Side-chain edits in a minibinder against a bacterial iron-sulfur cluster repair di-iron protein

Target sequence: MIHVISFIRVETPSCLQKNHFIYQEEQAMTTTQLESLTIKDIVTQDFQTAAIFEKHSLDFCCRGGKTVEEACRERGIAPEIIFAELMHVTPATSGGLSRFGQWDADFLIDYIVANHHKYVSKMIPVILAHTQKVASVHGERHPEVIRIASLFQGVAADLTQHMQKEELMLFPYIKHLLNAKRTGSVHQQPPFGSAQNPIRMMMQEHQKAGDELYEIRSLSNSYAPPEDACTTYRVSYGELQEFERDLHQHVHLENNILFPEAVRLEAQLNGQSQS

Starting binder sequence: SPEEEIEVIENEIEFNENQVKFAEDFLKGLKKQPGSSRNKQQMKFFEKLKKQKKAKAKRLRKQRRKIKRAMRQ

The predicted pose of the binder on its target:
Amino acid sequence: MIHVISFIRVETPSCLQKNHFIYQEEQAMTTTQLESLTIKDIVTQDFQTAAIFEKHSLDFCCRGGKTVEEACRERGIAPEIIFAELMHVTPATSGGLSRFGQWDADFLIDYIVANHHKYVSKMIPVILAHTQKVASVHGERHPEVIRIASLFQGVAADLTQHMQKEELMLFPYIKHLLNAKRTGSVHQQPPFGSAQNPIRMMMQEHQKAGDELYEIRSLSNSYAPPEDACTTYRVSYGELQEFERDLHQHVHLENNILFPEAVRLEAQLNGQSQS
Amino acid sequence: SPEEEIEVIENEIEFNENQVKFAEDFLKGLKKQPGSSRNKQQMKFFEKLKKQKKAKAKRLRKQRRKIKRAMRQ
């Protein structure tokens, strides 16, 4: 068994005269555990592993319900390569990707909005301008960039509405559930019946966006600009690549951590109201 | 192929119609609750969403009819 030591920084609230570091010994996942876990569970236990799966184009967000061996078999990758890389991920090496599965839902929501929704909202107009410019200048010689611009326009419109639905409707309800649990109060019936209804819609929207970004990756030959690409062309491919990478992390936090926790909270509150 | 294009369009129609159905059910549920500023924001947003998704589904059905006519020639 490999022991992983994580660092938890505790600050004394009054005057902030010193910081206390509390070292917690955490068990690393064994090879046997890694073999039995799904990819989404591996990333949930240690978010640092997401970079390994991203590097090898192994889905950990929408279709992360496969084991490493199953996903590797589908891609023609020797799973020993992935297991070796996973075994090298330690808290001391990377300096602190979080274990988001241990976060309260309200704190996780605030993180998603501040880090992922804000990033998406910032980058959409930038990537729209760049992809449309590339399509107009280079589309005759490189017709794939016309399709890339069209796909991204759809992704941008859909994700904008998607995040608005989450922030206006779903996330406030999840915070309400958590508050009701903390105070022991009876939660109010939502207009949509149960969390499952909007969660199903959000997950379908995630799948559609992920599929469209995968098509962009394919059309761009994995974001490899041609030799005659101008600066804007090269920049746009880098921006698209980072946008896809960010979306995979963003969707993982929602699909595999937040949404299951919301369903669990709702079920607990409904069961607690019955004695 | 025209068959593949039809399948893509049909999936897109279903996607937009599911959005319309959710918006309709949500708006119905909101009307049963006491009014609030959040409810008014939600009603405005979902009425707009419903209208936009209905229009999209209509355009997709027109596109599908055009492709099917071409396939019969």

The site comprised two helical stretches of the target, Asp158 to Pro172 and Asn197 to Lys208, and a loop bearing Gln189, Pro191 and Phe192. Its nonpolar residues, including Leu168, Met169 and Met201, lay alongside charged and polar ones. The 73-residue binder faced it with two helices; every residue cited with a number above 73 belongs to the target.

All structures and binding effects were computed, not measured, with outcomes judged by a model's assessment of the interface. Each mutant was compared with the baseline, the best design up to that point.

(1) Leucine was put in place of Asn18, a residue of the binder's first helix that only grazed target Met201. The edit was predicted to weaken binding greatly and was not kept. The mutant could not be placed reliably on the target, and the marginal original contact did not explain the loss.

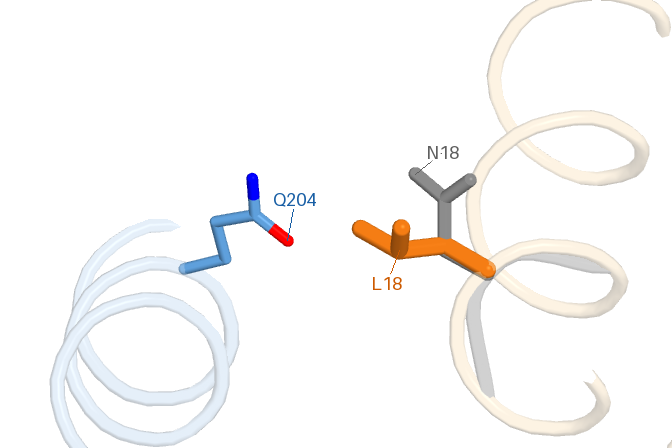
Leucine in place of Asn18, overlaid on the baseline pose near target Gln204, with the old side chain gray, the new one orange and the target's residues blue. Each close-up shows one of several predicted models, with close polar atoms joined by dashes; the discussion ignores those that don't recur across predictions.

(2) This mutant carried leucine in place of Phe22 and tryptophan in place of Phe26. Both rings had lain against target Met169 and Phe192, with Phe22 also covering Asn197, Pro198 and Met201, and Phe26 reaching Pro191. The mutant scored far below the baseline and was discarded. Its binding mode was uncertain. Shrinking one side chain and enlarging the other may have spoiled a close fit, though neither edit could be blamed individually.

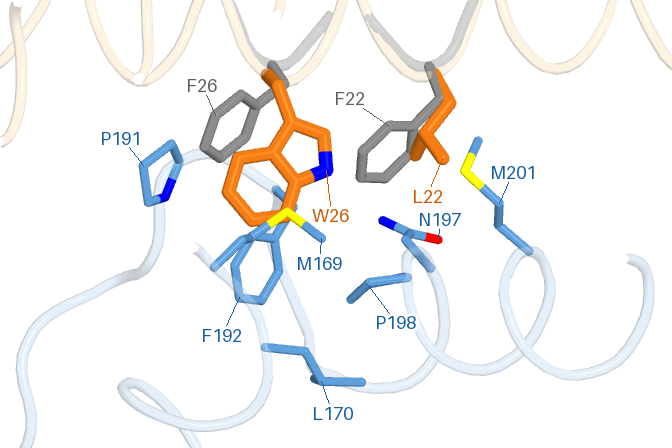
Leucine in place of Phe22 and tryptophan in place of Phe26, overlaid on the baseline pose with target residues including Met169, Pro191, Phe192 and Met201.

(3) Phenylalanine was tried in place of Gln19, which hydrogen-bonded to target Lys165 and Glu205 and touched Met201. The modelled interface deteriorated sharply, so glutamine stayed. No dependable structure emerged, but a bulky ring unable to make those bonds probably suited the charged surroundings poorly.

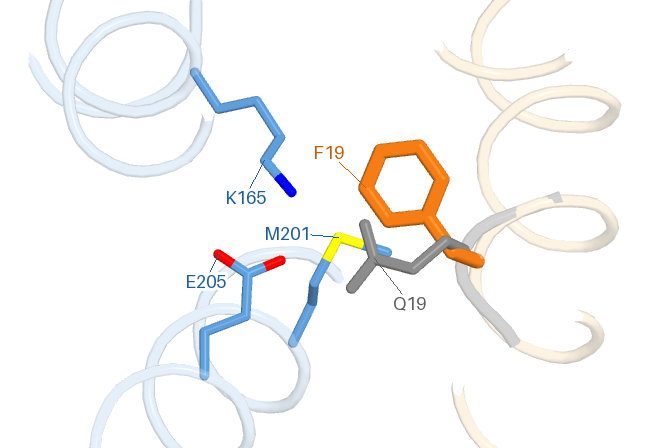
Phenylalanine in place of Gln19, overlaid on the baseline pose with target Lys165, Met201 and Glu205.

(4) In the second helix, methionine stood in place of Arg38, which rested against target Pro172. The mutant scored about level with the baseline and was not adopted. Met38 only brushed target Leu168, suggesting that neither the charge nor the Pro172 contact contributed much.

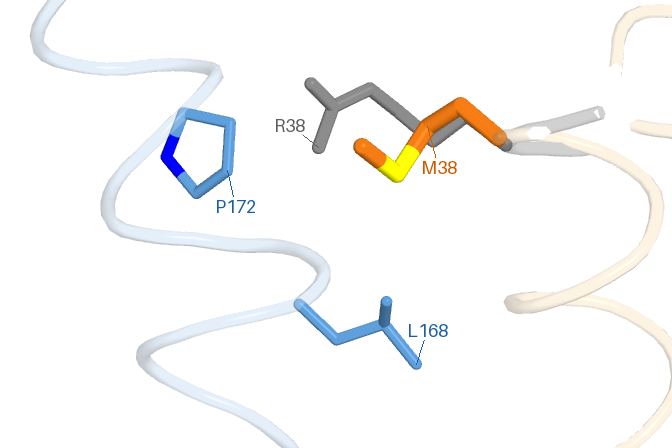
Methionine in place of Arg38, with target Leu168 and Pro172.

(5) Histidine was introduced in place of Gln42, which lay against target Leu168 and hydrogen-bonded to its backbone. This was predicted to impair binding severely and was rejected. New contacts could not be assigned with confidence; the rigid, polar ring may have fitted poorly beside Leu168.

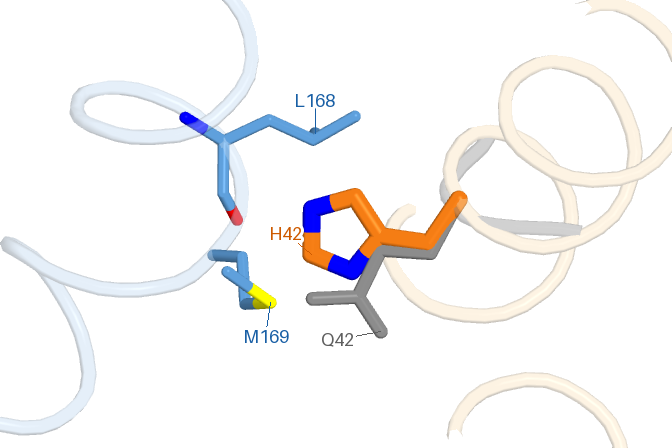
Histidine in place of Gln42, overlaid on the baseline pose with target Leu168 and Met169.

(6) Tyrosine in place of Phe26 added a hydroxyl to the ring contacting target Met169, Pro191 and Phe192. The edit was predicted to be very harmful and was dropped. The pose was unresolved, but a plausible cause was the cost of accommodating a polar group in a snug, nonpolar patch.

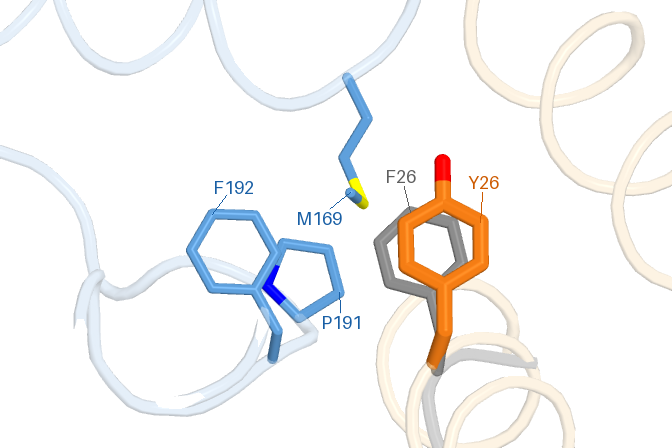
Tyrosine in place of Phe26, overlaid on the baseline pose with target Met169, Pro191 and Phe192.

(7) Valine in place of Asn18 was combined with tryptophan in place of Gln19. Asn18 had skimmed target Met201, while Gln19 contacted it and bonded to Lys165 and Glu205. The pair scored below the baseline and was set aside. No trustworthy pose was obtained. An aromatic residue at position 19 may again have been unsuitable, although valine's share was unknown.

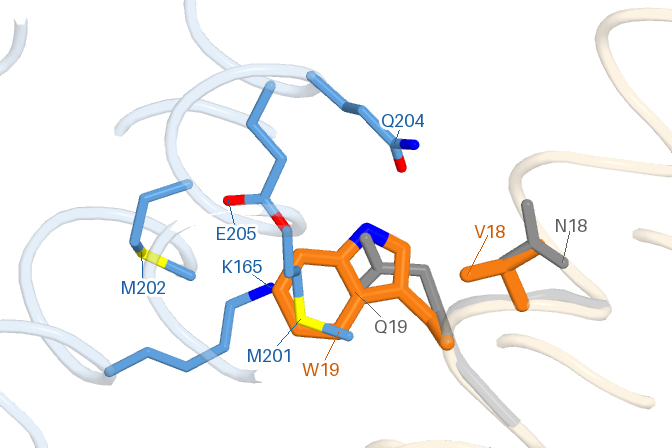
Valine in place of Asn18 and tryptophan in place of Gln19, overlaid on the baseline pose with target Lys165, Met201, Met202, Gln204 and Glu205.

(8) Isoleucine was put in place of Val20, which had no consistent contact with the target. Binding was predicted to weaken, and valine was retained. The mutant's placement was uncertain, and the contacts offered no explanation.

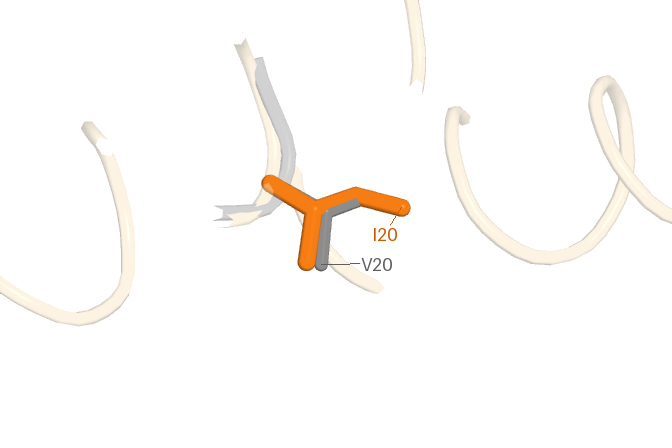
Isoleucine in place of Val20, overlaid on the baseline pose, with no target residue near enough to draw.

(9) Glutamine was tested in place of Glu12, the salt-bridge partner of target Lys208. The mutant scored far below the baseline and was not kept. It lacked a reliable pose, but since the two side chains are similar in size, the missing negative charge was the likely cause.

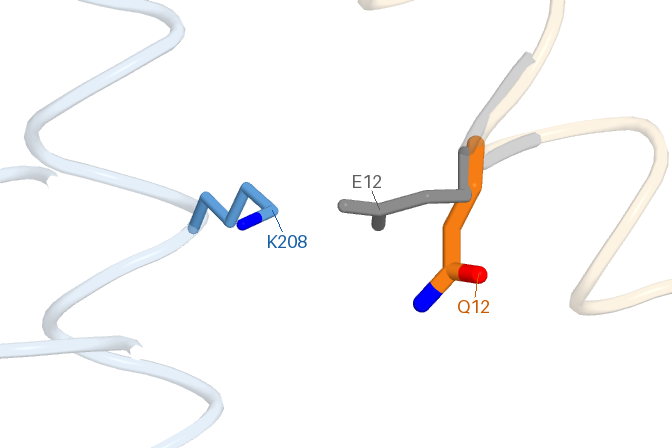
Glutamine in place of Glu12, overlaid on the baseline pose with target Lys208.

(10) This mutant had glutamine in place of Phe46, whose ring leaned on target Lys165 and Met169. The modelled interface deteriorated, and phenylalanine stayed. The new contacts were uncertain; an amide was presumably a poorer partner for methionine and the hydrocarbon stem of lysine.

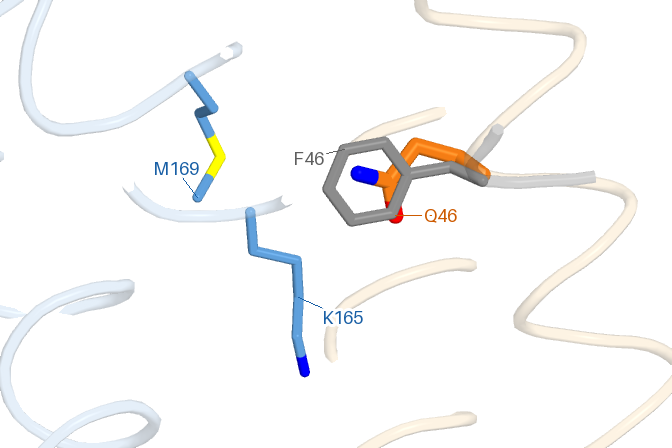
Glutamine in place of Phe46, with target Lys165 and Met169.

(11) Leucine was tried in place of Gln52, which hydrogen-bonded to target Gln161. The edit was predicted to strengthen binding greatly, and this mutant became the baseline. Leu52 itself scarcely reached Gln161, but binder Leu49 now settled against that residue, while Gln19 lost its bond to target Glu205. The gain may therefore have been indirect, arising from altered seating of the helix or from leucine's preference for helical structure.

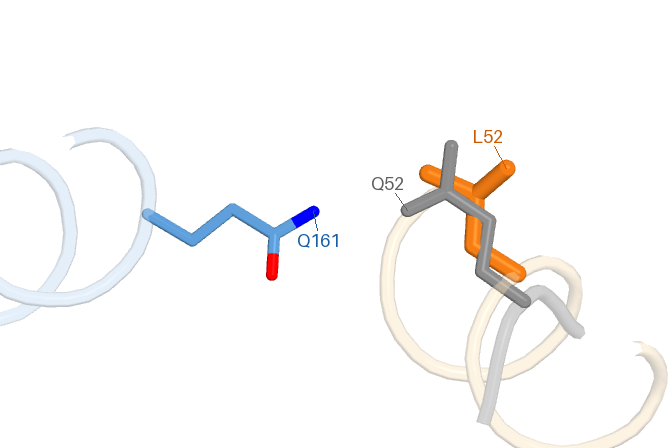
Leucine in place of Gln52, with target Gln161.

(12) Glutamate was introduced in place of Leu49, which lay against target Gln161. The modelled interface improved, and the edit was carried forward with Leu52. Glu49 kept the Gln161 contact and formed a salt bridge with target Lys165. Binder Gln19 switched its hydrogen bond from Lys165 to Glu205, and Phe15 gained contact with target Gln204. Adding a complementary charge without giving up packing probably accounted for the benefit.

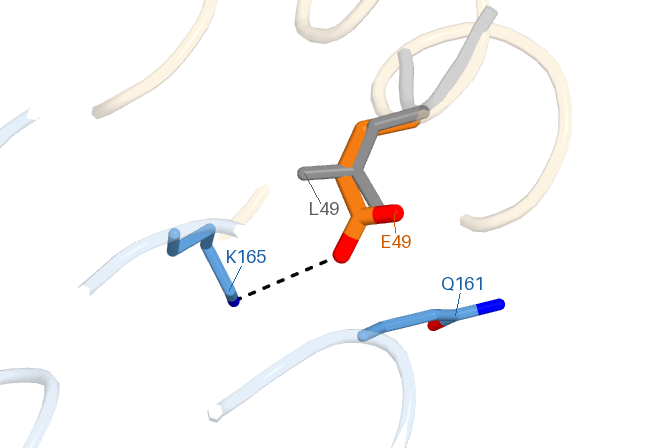
Glutamate in place of Leu49, with target Gln161 and Lys165.

(13) Leucine in place of Gln42 was paired with arginine in place of Lys53. Gln42 had touched target Leu168 and bonded to its backbone, whereas Lys53 made only glancing contact with Asp158. Together the edits were predicted to improve binding, and both entered the baseline. Leu42 nestled against target Leu168 and Met169, and Arg53 formed a salt bridge with Asp158, despite lying near the positive Lys165. Binder Arg38 took over the bond to the Leu168 backbone, and Gln19 regained its bond to Lys165. Nonpolar packing, the new charge pair or both may have helped; the edits were not tested separately.

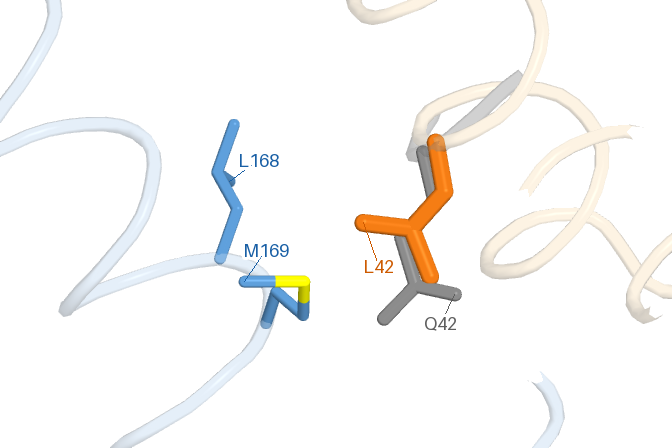
Leucine in place of Gln42, with target Leu168 and Met169.

(14) Histidine stood in place of Arg38, which now bonded to the backbone of target Leu168 and touched Pro172. The edit was predicted to be harmless but no help, and arginine was retained. His38 preserved the hydrogen bond and leaned on Leu168 instead of Pro172. As with methionine, the result suggested a tolerant position.

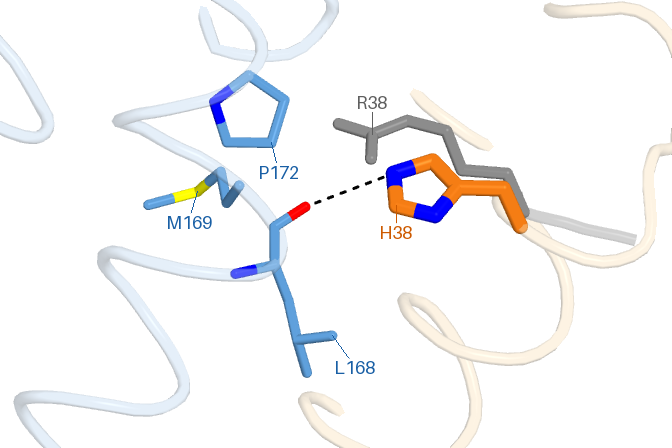
Histidine in place of Arg38, with target Leu168, Met169 and Pro172.

(15) Glutamate was put in place of Gln19, which hydrogen-bonded to target Lys165 and Glu205 and rested against Met201 and Glu205. Predicted binding was essentially unchanged, and the baseline stood. Glu19 kept the packing and formed a salt bridge with Lys165, but repulsion from the nearby Glu205 may have cancelled that attraction.

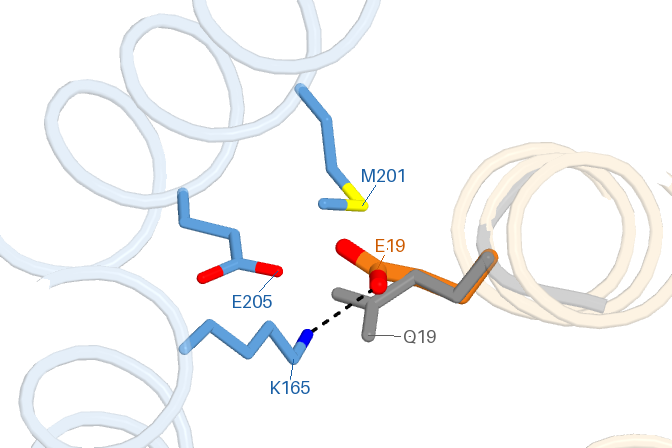
Glutamate in place of Gln19, with target Lys165, Met201 and Glu205.

The best design was mutant 13, carrying Leu42, Glu49, Leu52 and Arg53. It scored far above the starting binder, and its interface was modelled with confidence.

Final binder sequence: SPEEEIEVIENEIEFNENQVKFAEDFLKGLKKQPGSSRNKQLMKFFEKEKKLRKAKAKRLRKQRRKIKRAMRQ

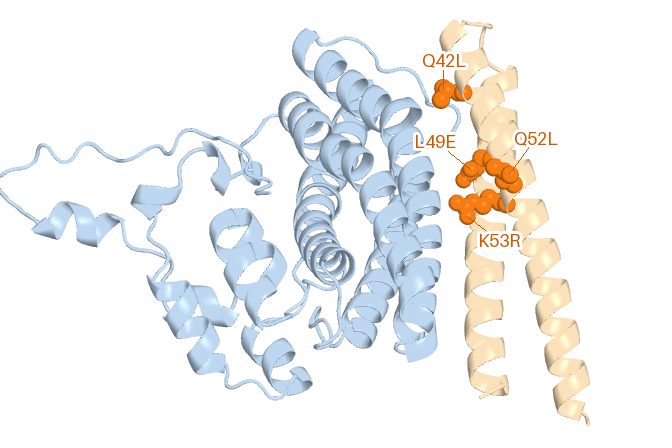
The whole final complex, with the target pale blue, the binder pale orange and the side chains that differ from the start as orange spheres.

Overall, the predictions favored a nonpolar core in which binder Phe22, Phe26 and Leu30 covered the target surface around Met169, Pro191, Phe192 and Met201, while Leu42, Phe45 and Phe46 covered Lys165, Leu168 and Met169. Beside this core, they favored leucine at position 52, glutamate at 49 facing target Lys165, and glutamine or glutamate at 19. Arginine at 53, facing target Asp158, and leucine at 42 were supported only as a pair. Glutamate was preferred to glutamine at 12, although its initial salt bridge was not among the final contacts. Position 38 accepted arginine, methionine or histidine.

The predictions argued against aromatic residues at 19, histidine at 42, more polar replacements for Phe26 or Phe46, and resizing Phe22 and Phe26 together. They also disfavored leucine at 18 and isoleucine at 20, so having little contact with the target did not make a position safe to edit.